An antibody approaching this site on an acyl carrier protein from Micromonospora meets a chemically mixed surface. Short helices and a loop display leucine, valine and methionine beside hydroxyl groups and acidic side chains. Covering nonpolar atoms releases ordered water, but polar atoms buried along with them need new partners.

The target sequence is: MTDNTRWPPGFEALLRRYLTIDEGAELTPEMALAEHGLDSMATVSLLLDLESEYAVTIPDDRLMDFVTTDVGGLWKMLADAGATPSVARDGGGMSR

The starting antibody Fv is: VH: QVQLQESGPGLVKPSETLSLTCTVSGYSITSGLGWNWIRQPFGKGLEWMGYISFNGRTDFNPSLKNRVTISRDTSKNQFSLKLSSVTAADTAVYYCARAEPFAFLDYWGQGTTVTVSS VL: DIQMTQSPSSLSASVGDRVTITCRASQDGSTLINWYQQKPGKAPKLLIYYNSNLQSGVPSRFSGSGSGTDYTFTISSLQPEDIATYFCQQAGNGLITFGGGTKLEIK

Here is the predicted structure of the unmutated complex.
Amino acid sequence: MTDNTRWPPGFEALLRRYLTIDEGAELTPEMALAEHGLDSMATVSLLLDLESEYAVTIPDDRLMDFVTTDVGGLWKMLADAGATPSVARDGGGMSR
Amino acid sequence: QVQLQESGPGLVKPSETLSLTCTVSGYSITSGLGWNWIRQPFGKGLEWMGYISFNGRTDFNPSLKNRVTISRDTSKNQFSLKLSSVTAADTAVYYCARAEPFAFLDYWGQGTTVTVSS
Amino acid sequence: DIQMTQSPSSLSASVGDRVTITCRASQDGSTLINWYQQKPGKAPKLLIYYNSNLQSGVPSRFSGSGSGTDYTFTISSLQPEDIATYFCQQAGNGLITFGGGTKLEIK
């Protein structure tokens, strides 16, 4: 059951570049982004990197949700926008 | 209510260092968000100079990067700008401002005019 | 390198007119535009964030829209108190960039 709700490894690697998480600590779906070091400028960079990686665009009216969500909710947001675990990107993702 | 207030000398001599402080009330600068300096030469547009994040990270406008330092004194809830080697081109109104996520600037200080003149 | 081209640089309009100001990013895929109003002698004031969201307390005659490289700020019915300079702004790659400004006057 839990394996069907997990994000791809590339998503986790990308998040760890922006979040403050102890070395070796497990990234869990319940971890709130705002509580793990995401600053005002880093939110821009994280959004752009995720949209590029998965070739999706998060709707403007969902951006406050982006800021307030947890890791699991973030992956769901990307998946709802069209991200797939098996084909993360081909280098030609949609720009905002 | 969140308030930002700039302070510092209004007159600075060429080649010296411009030094300004922003005092923040109503929000702790270590609790979150980004803390920015923006300037505006008289009759001209706005130029972002750089920021310091709640966790102490900094970034600067590349056009100014060799001359700008931003620091903070968390015990006084203050962050500060230093701009070295000033010229008349650095005469401007200087603002401090708070950035929300995705870098929109929701609270601004009233601005302080700095004149660079011998 | 990201530049914001804001147009027009100045604009004169009558009370009641619809006013439109545009910002164009130099690079395709600019994502988030914020809009500020600056009255003479005052600090800028945020009006619109995340392209189209109205800041609390801002009158509904102000709006924003756009995507990609082209973004628009609109005053649906110009009022005398809207005399100001308007700026667009974006962020990316560790930078905040402002447009050149649009000075709006009532004729």
């Amino acid at each position: 059951m839990t394996d069907n709700t997990r994000w791809p490894p590339g998503f986790e690697a990308l998040l760890r570049r922006y979040l403050t998480i102890d070395e070796g600590a497990e990234l869990t779906p319940e971890m709130a982004l705002a509580e793990h070091g995401l600053d005002s400028m880093a939110t821009v960079s994280l959004l752009l990197d995720l949209e590029s990686e998965y070739a999706v665009t998060i709707p403007d009216d969902r951006l406050m949700d982006f800021v307030t969500t947890d890791v699991g909710g973030l992956w769901k947001m990307l998946a709802d926008a069209g991200a797939t675990p098996s084909v993360a990107r081909d280098g030609g993702g949609m720009s905002r | 209510q969140v308030q930002l207030q700039e302070s510092g000398p209004g007159l600075v001599k060429p080649s010296e260092t411009l030094s300004l402080t922003c005092t923040v009330s109503g929000y702790s600068i270590t609790s979150g968000l980004g803390w920015n300096w923006i300037r505006q030469p008289f009759g001209k547009g706005l130029e972002w100079m750089g920021y310091i994040s709640f966790n102490g990270r900094t970034d600067f406008n590349p056009s100014l990067k060799n001359r700008v330092t931003i620091s903070r004194d968390t015990s006084k809830n203050q962050f500060s700008l230093k701009l070295s080697s000033v010229t008349a081109a650095d005469t401007a109104v200087y603002y401090c401002a708070r950035a929300e996520p995705f870098a929109f600037l929701d609270y601004w200080g009233q601005g302080t005019t700095v004149t660079v003149s011998s | 390198d990201i530049q914001m081209t804001q147009s027009p640089s100045s604009l004169s309009a009558s009370v009641g007119d619809r006013v439109t100001i545009t910002c164009r990013a130099s690079q395709d895929g600019s994502t988030l535009i914020n809009w500020y109003q600056q009255k003479p002698g005052k600090a800028p004031k945020l009006l619109i964030y995340y392209n189209s969201n109205l800041q609390s307390g801002v009158p509904s005659r102000f709006s924003g829209s756009g995507s990609g490289t082209d973004y628009t700020f609109t005053i649906s019915s110009l009022q005398p108190e809207d005399i100001a300079t308007y700026f667009c702004q974006q962020a990316g790659n560790g930078l905040i960039t402002f447009g050149g400004g649009t000075k709006l006057e009532i004729k």

Every structure and outcome here is a prediction, with no binding experiment behind it. Numbering is sequential along each chain; binder residues carry VH or VL, and unprefixed residues belong to the target. Each mutant is compared with the template, the best design so far.

The first mutant combines VH P101->L with VL G94->Y and outperforms the start in silico. In CDR-H3, leucine rests against T43 and V67, as proline did. In CDR-L3, glycine only grazed M41, whereas tyrosine reaches Y18, M41 and A42. The added coverage may outweigh a lost hydrogen bond from VL N51 to D60, but neither substitution can be credited alone. Both enter the template.

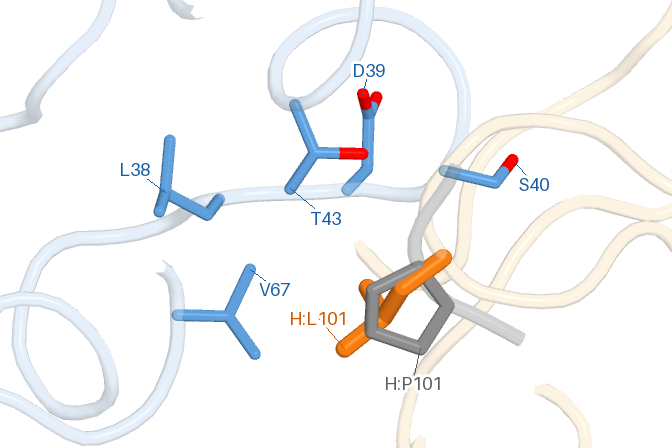
VH P101->L near T43 and V67, with the old side chain gray, the new one orange and target residues blue. These views use one predicted model apiece and draw its polar contacts as dashes; some don't hold up in repeat predictions, and the text doesn't count them.

Pairing VL N51->G with VL Y94->A leaves the ranking essentially unchanged. VL position 51 only brushes D60 either way, while alanine gives up nearly all the tyrosine's packing. A new salt bridge between VH R57 and D39 may compensate. Neither substitution is kept.

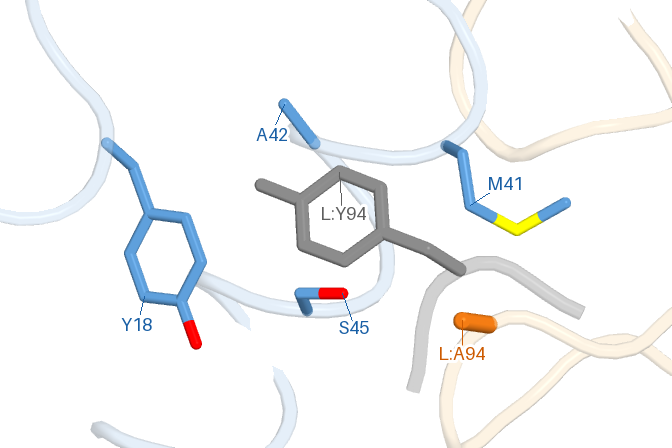
VL Y94->A beside Y18, M41 and A42.

VL S30->G is computed to be about neutral. Serine and glycine alike barely reach L48 from CDR-L1, suggesting that this peripheral side chain contributes little. VH L101 picks up contact with D39, but the template stays as it is.

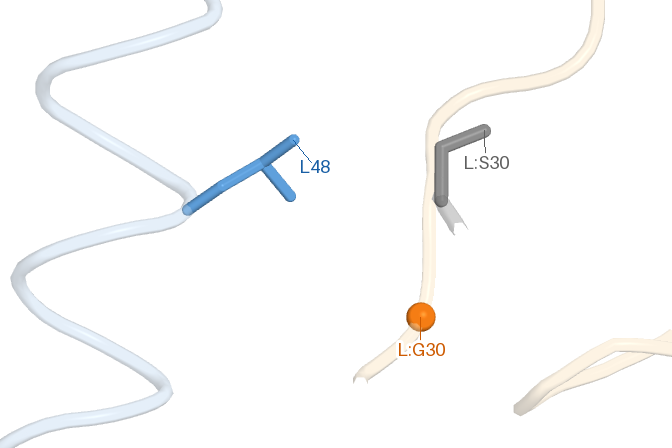
VL S30->G near L48.

VH L101->V brings a predicted loss. Valine retains V67 but loses T43, and VL L32 comes away from L47. Both side chains are nonpolar, so leucine's longer reach is the likely difference, and it stays.

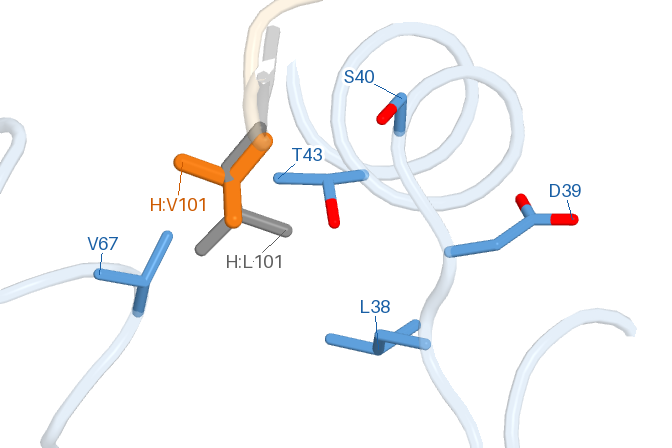
VH L101->V with T43 and V67.

With VL I96->R, the design ranks far worse. Isoleucine in this CDR-L3 position lies against M41; with arginine, no reliable arrangement of the complex emerges, so there are no new contacts to read. A long, charged side chain is plausibly a poor fit against methionine.

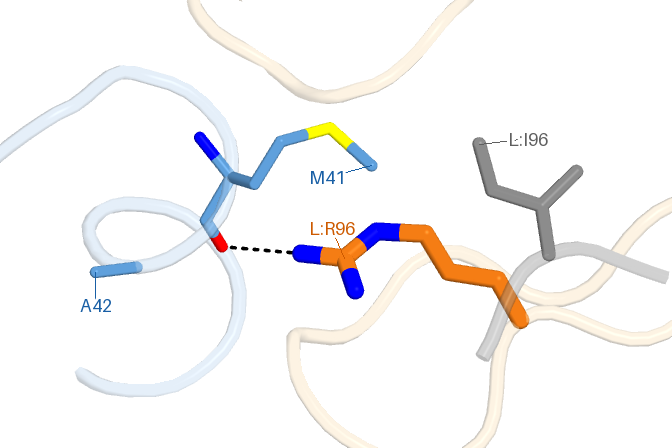
VL I96->R beside M41 and A42.

VH F102->S is computed to be strongly unfavorable, leaving the binding geometry uncertain. The phenylalanine in CDR-H3 sits among T43, V44, L47, L63, F66 and V67, while its backbone hydrogen-bonds to S40 and T43. Serine offers the same backbone groups, but probably leaves this largely hydrophobic patch unfilled.

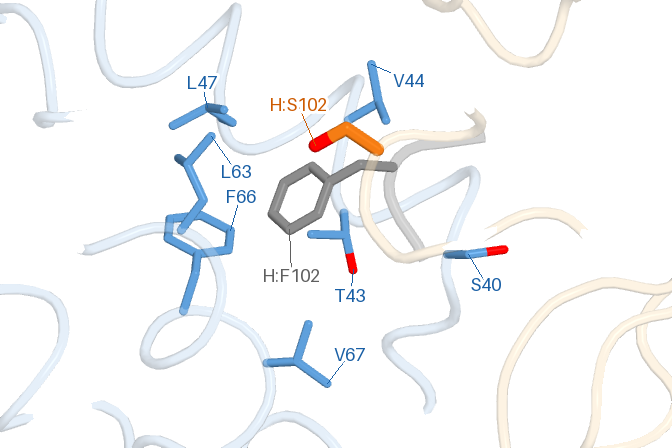
VH F102->S amid V44, L47, L63, F66 and V67.

The mutant carrying VH F102->V and VL Y94->E underperforms by a wide margin in silico and cannot be placed on the target with confidence. Valine may be too short for the phenylalanine's patch, and glutamate brings charge to where tyrosine covered Y18, M41 and A42. Their effects cannot be separated, and both are discarded.

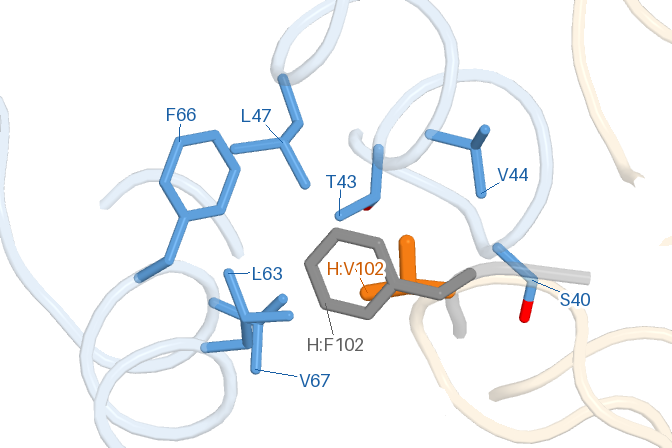
VH F102->V facing V44, L47, L63, F66 and V67.

Together, VL T31->H and VL Y50->F yield a predicted gain. Threonine in CDR-L1 only skirted L48 and E51, whereas histidine lies against E51 and hydrogen-bonds to it. In CDR-L2, the ring without its hydroxyl extends its contact from L63 to M64 and V67, and VL N51 regains its bond to D60. Each change looks chemically apt, a donor beside an acid and a nonpolar ring on a nonpolar surface, though their shares are unknown. Both join the template.

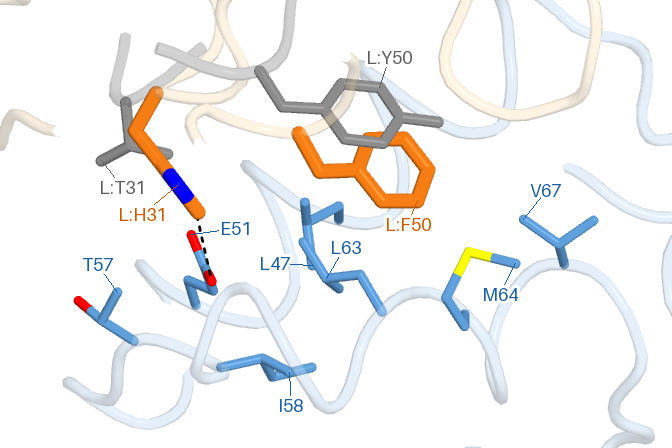
VL T31->H and VL Y50->F with E51, L63, M64 and V67.

VL I96->W ranks far below this template. Tryptophan still touches M41, but the heavy chain's contacts rearrange. VH F102 loses its backbone bond to S40, VH F54 leaves G37, and VH L101 trades T43 for M64 and a backbone bond to S40. The bulky ring seems to disturb the fit. Taken with the arginine result, this suggests limited room here, so isoleucine remains.

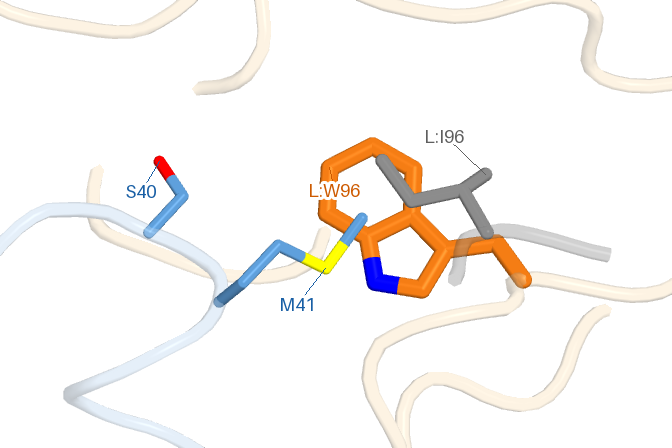
VL I96->W next to S40 and M41.

VH F102->L is computed to be favorable and is carried forward. Leucine preserves the backbone bonds to S40 and T43 and the packing against T43, V44, L47 and V67. It also touches L63, while the template's phenylalanine touches F66 instead. Elsewhere, VH F104 gains M64 and VL S52 bonds to D60. The patch apparently needs no aromatic ring, provided the side chain is nonpolar and reaches far enough.

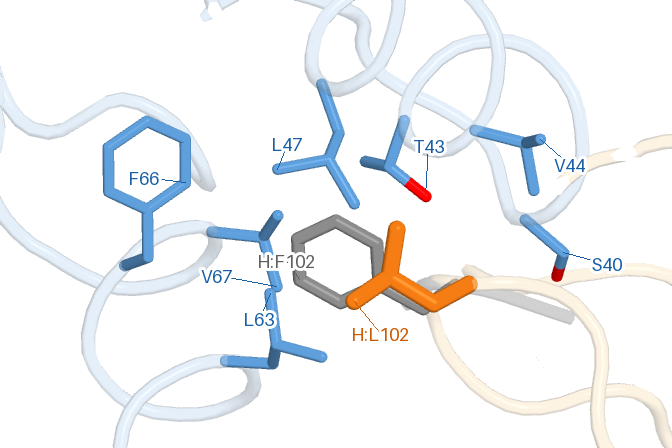
VH F102->L among T43, V44, L47, L63, F66 and V67.

VL Y94->I underperforms in silico and is dropped. Tyrosine covers M41 and A42 in this template, whereas isoleucine hardly meets M41. VH W48 also loses M41, and VH Y51 its hydrogen bond to D39, although VH L102 gains F66 and VL Y49 gains M64. Because alanine was tolerated in an earlier double mutant, loss of the ring may not be the whole explanation; the neighboring contacts probably matter too.

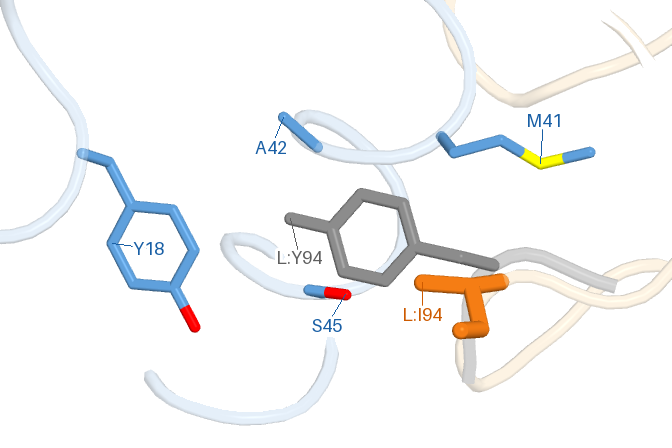
VL Y94->I alongside Y18, M41 and A42.

A large predicted loss follows VH L102->N, with no dependable model of the complex. Asparagine resembles leucine in size and shape, but would present an amide to V44, L47, L63 and V67. Stripping water from that amide without supplying hydrogen-bond partners is the likely cost. Leucine is retained.

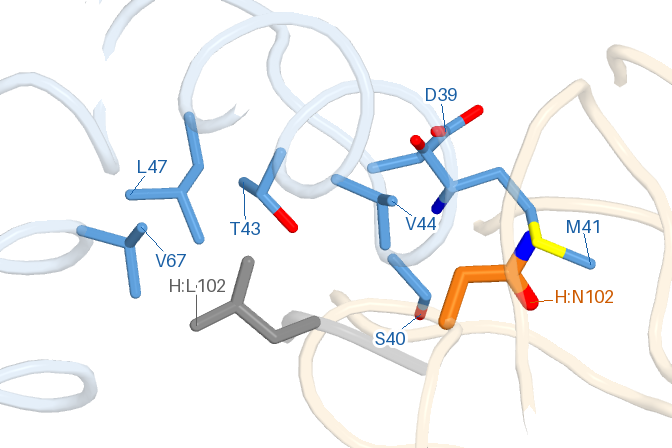
VH L102->N laid onto the earlier design's pose, near V44, L47 and V67.

Combining VH A99->W with VL N53->A ranks much worse. Tryptophan presses against S40 and M41 in place of alanine's backbone bond to S40. VH G34 also loses its bond to S40, VH F54 leaves G37, and VH L101 leaves T43. In the light chain, alanine gives up asparagine's bond to the D60 backbone. Crowding near S40 and that missing bond could both contribute, and neither substitution is adopted.

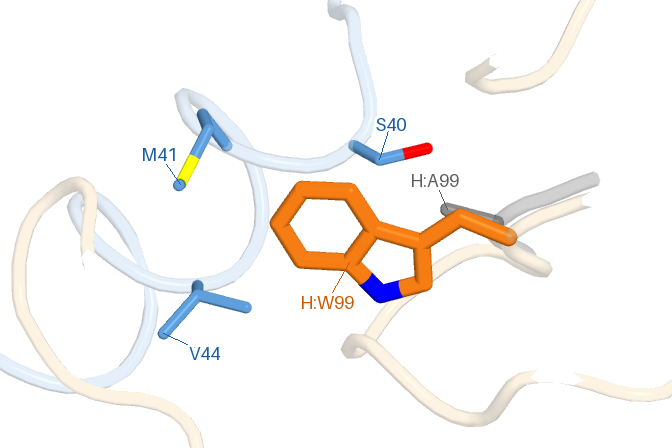
VH A99->W beside S40, M41 and V44.

For VH S53->K, the computed effect is sharply unfavorable, and the antibody's placement becomes uncertain. The serine in CDR-H2 sits against D39 and hydrogen-bonds to it. Lysine is complementary in charge, but is probably too long for such close quarters. The template keeps serine.

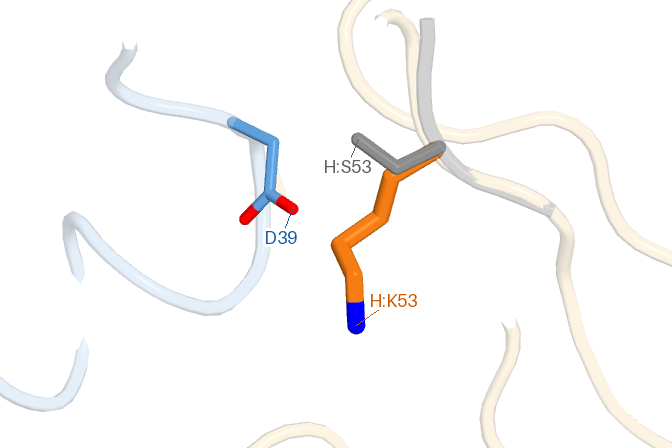
VH S53->K laid onto the earlier design's pose, beside D39.

VH L101->P with VH F104->I produces a predicted loss and is set aside. Proline holds V67 but not T43, and isoleucine makes no lasting contact where phenylalanine met M64. Thinner CDR-H3 packing is a reasonable explanation, despite VH L102 gaining F66, though either substitution could be responsible.

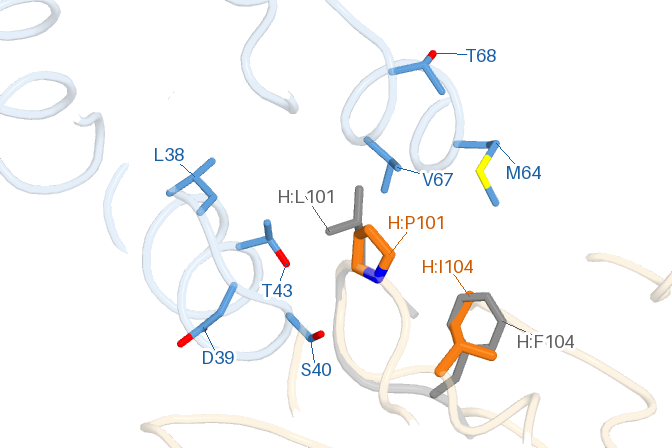
VH L101->P and VH F104->I with T43, M64 and V67.

The best design overall carries VH P101->L, VH F102->L, VL T31->H, VL Y50->F and VL G94->Y. It ranks far better than the start, and its interface is predicted with confidence.

Its sequence is: VH: QVQLQESGPGLVKPSETLSLTCTVSGYSITSGLGWNWIRQPFGKGLEWMGYISFNGRTDFNPSLKNRVTISRDTSKNQFSLKLSSVTAADTAVYYCARAELLAFLDYWGQGTTVTVSS VL: DIQMTQSPSSLSASVGDRVTITCRASQDGSHLINWYQQKPGKAPKLLIYFNSNLQSGVPSRFSGSGSGTDYTFTISSLQPEDIATYFCQQAGNYLITFGGGTKLEIK

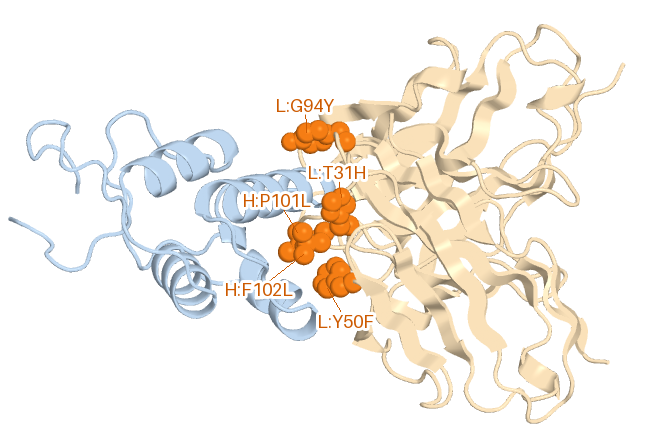
The final complex, with the target pale blue, the binder pale orange and side chains that differ from the start as orange spheres.

The predictions favor a nonpolar center with enough reach. VH 102 does best with leucine against V44, L47, L63 and V67, with phenylalanine next. Around it, VH L101 spans T43 and V67, the rings of VH F104 and VL F50 cover M64, and VL I96 and VL Y94 lie against M41.

They also favor closely fitted polar partners. The backbones of VH G34, VH A99, VH E100 and VH L102 bond to S40. D39 is met by VH Y51, VH S53 and VH R57, and D60 by VL N51, VL S52 and VL N53. The predictions argue against polar side chains at VH 102, shorter ones at VH 101, isoleucine at VL 94, bulk or charge at VL 96, lysine at VH 53, and probably a large ring at VH 99.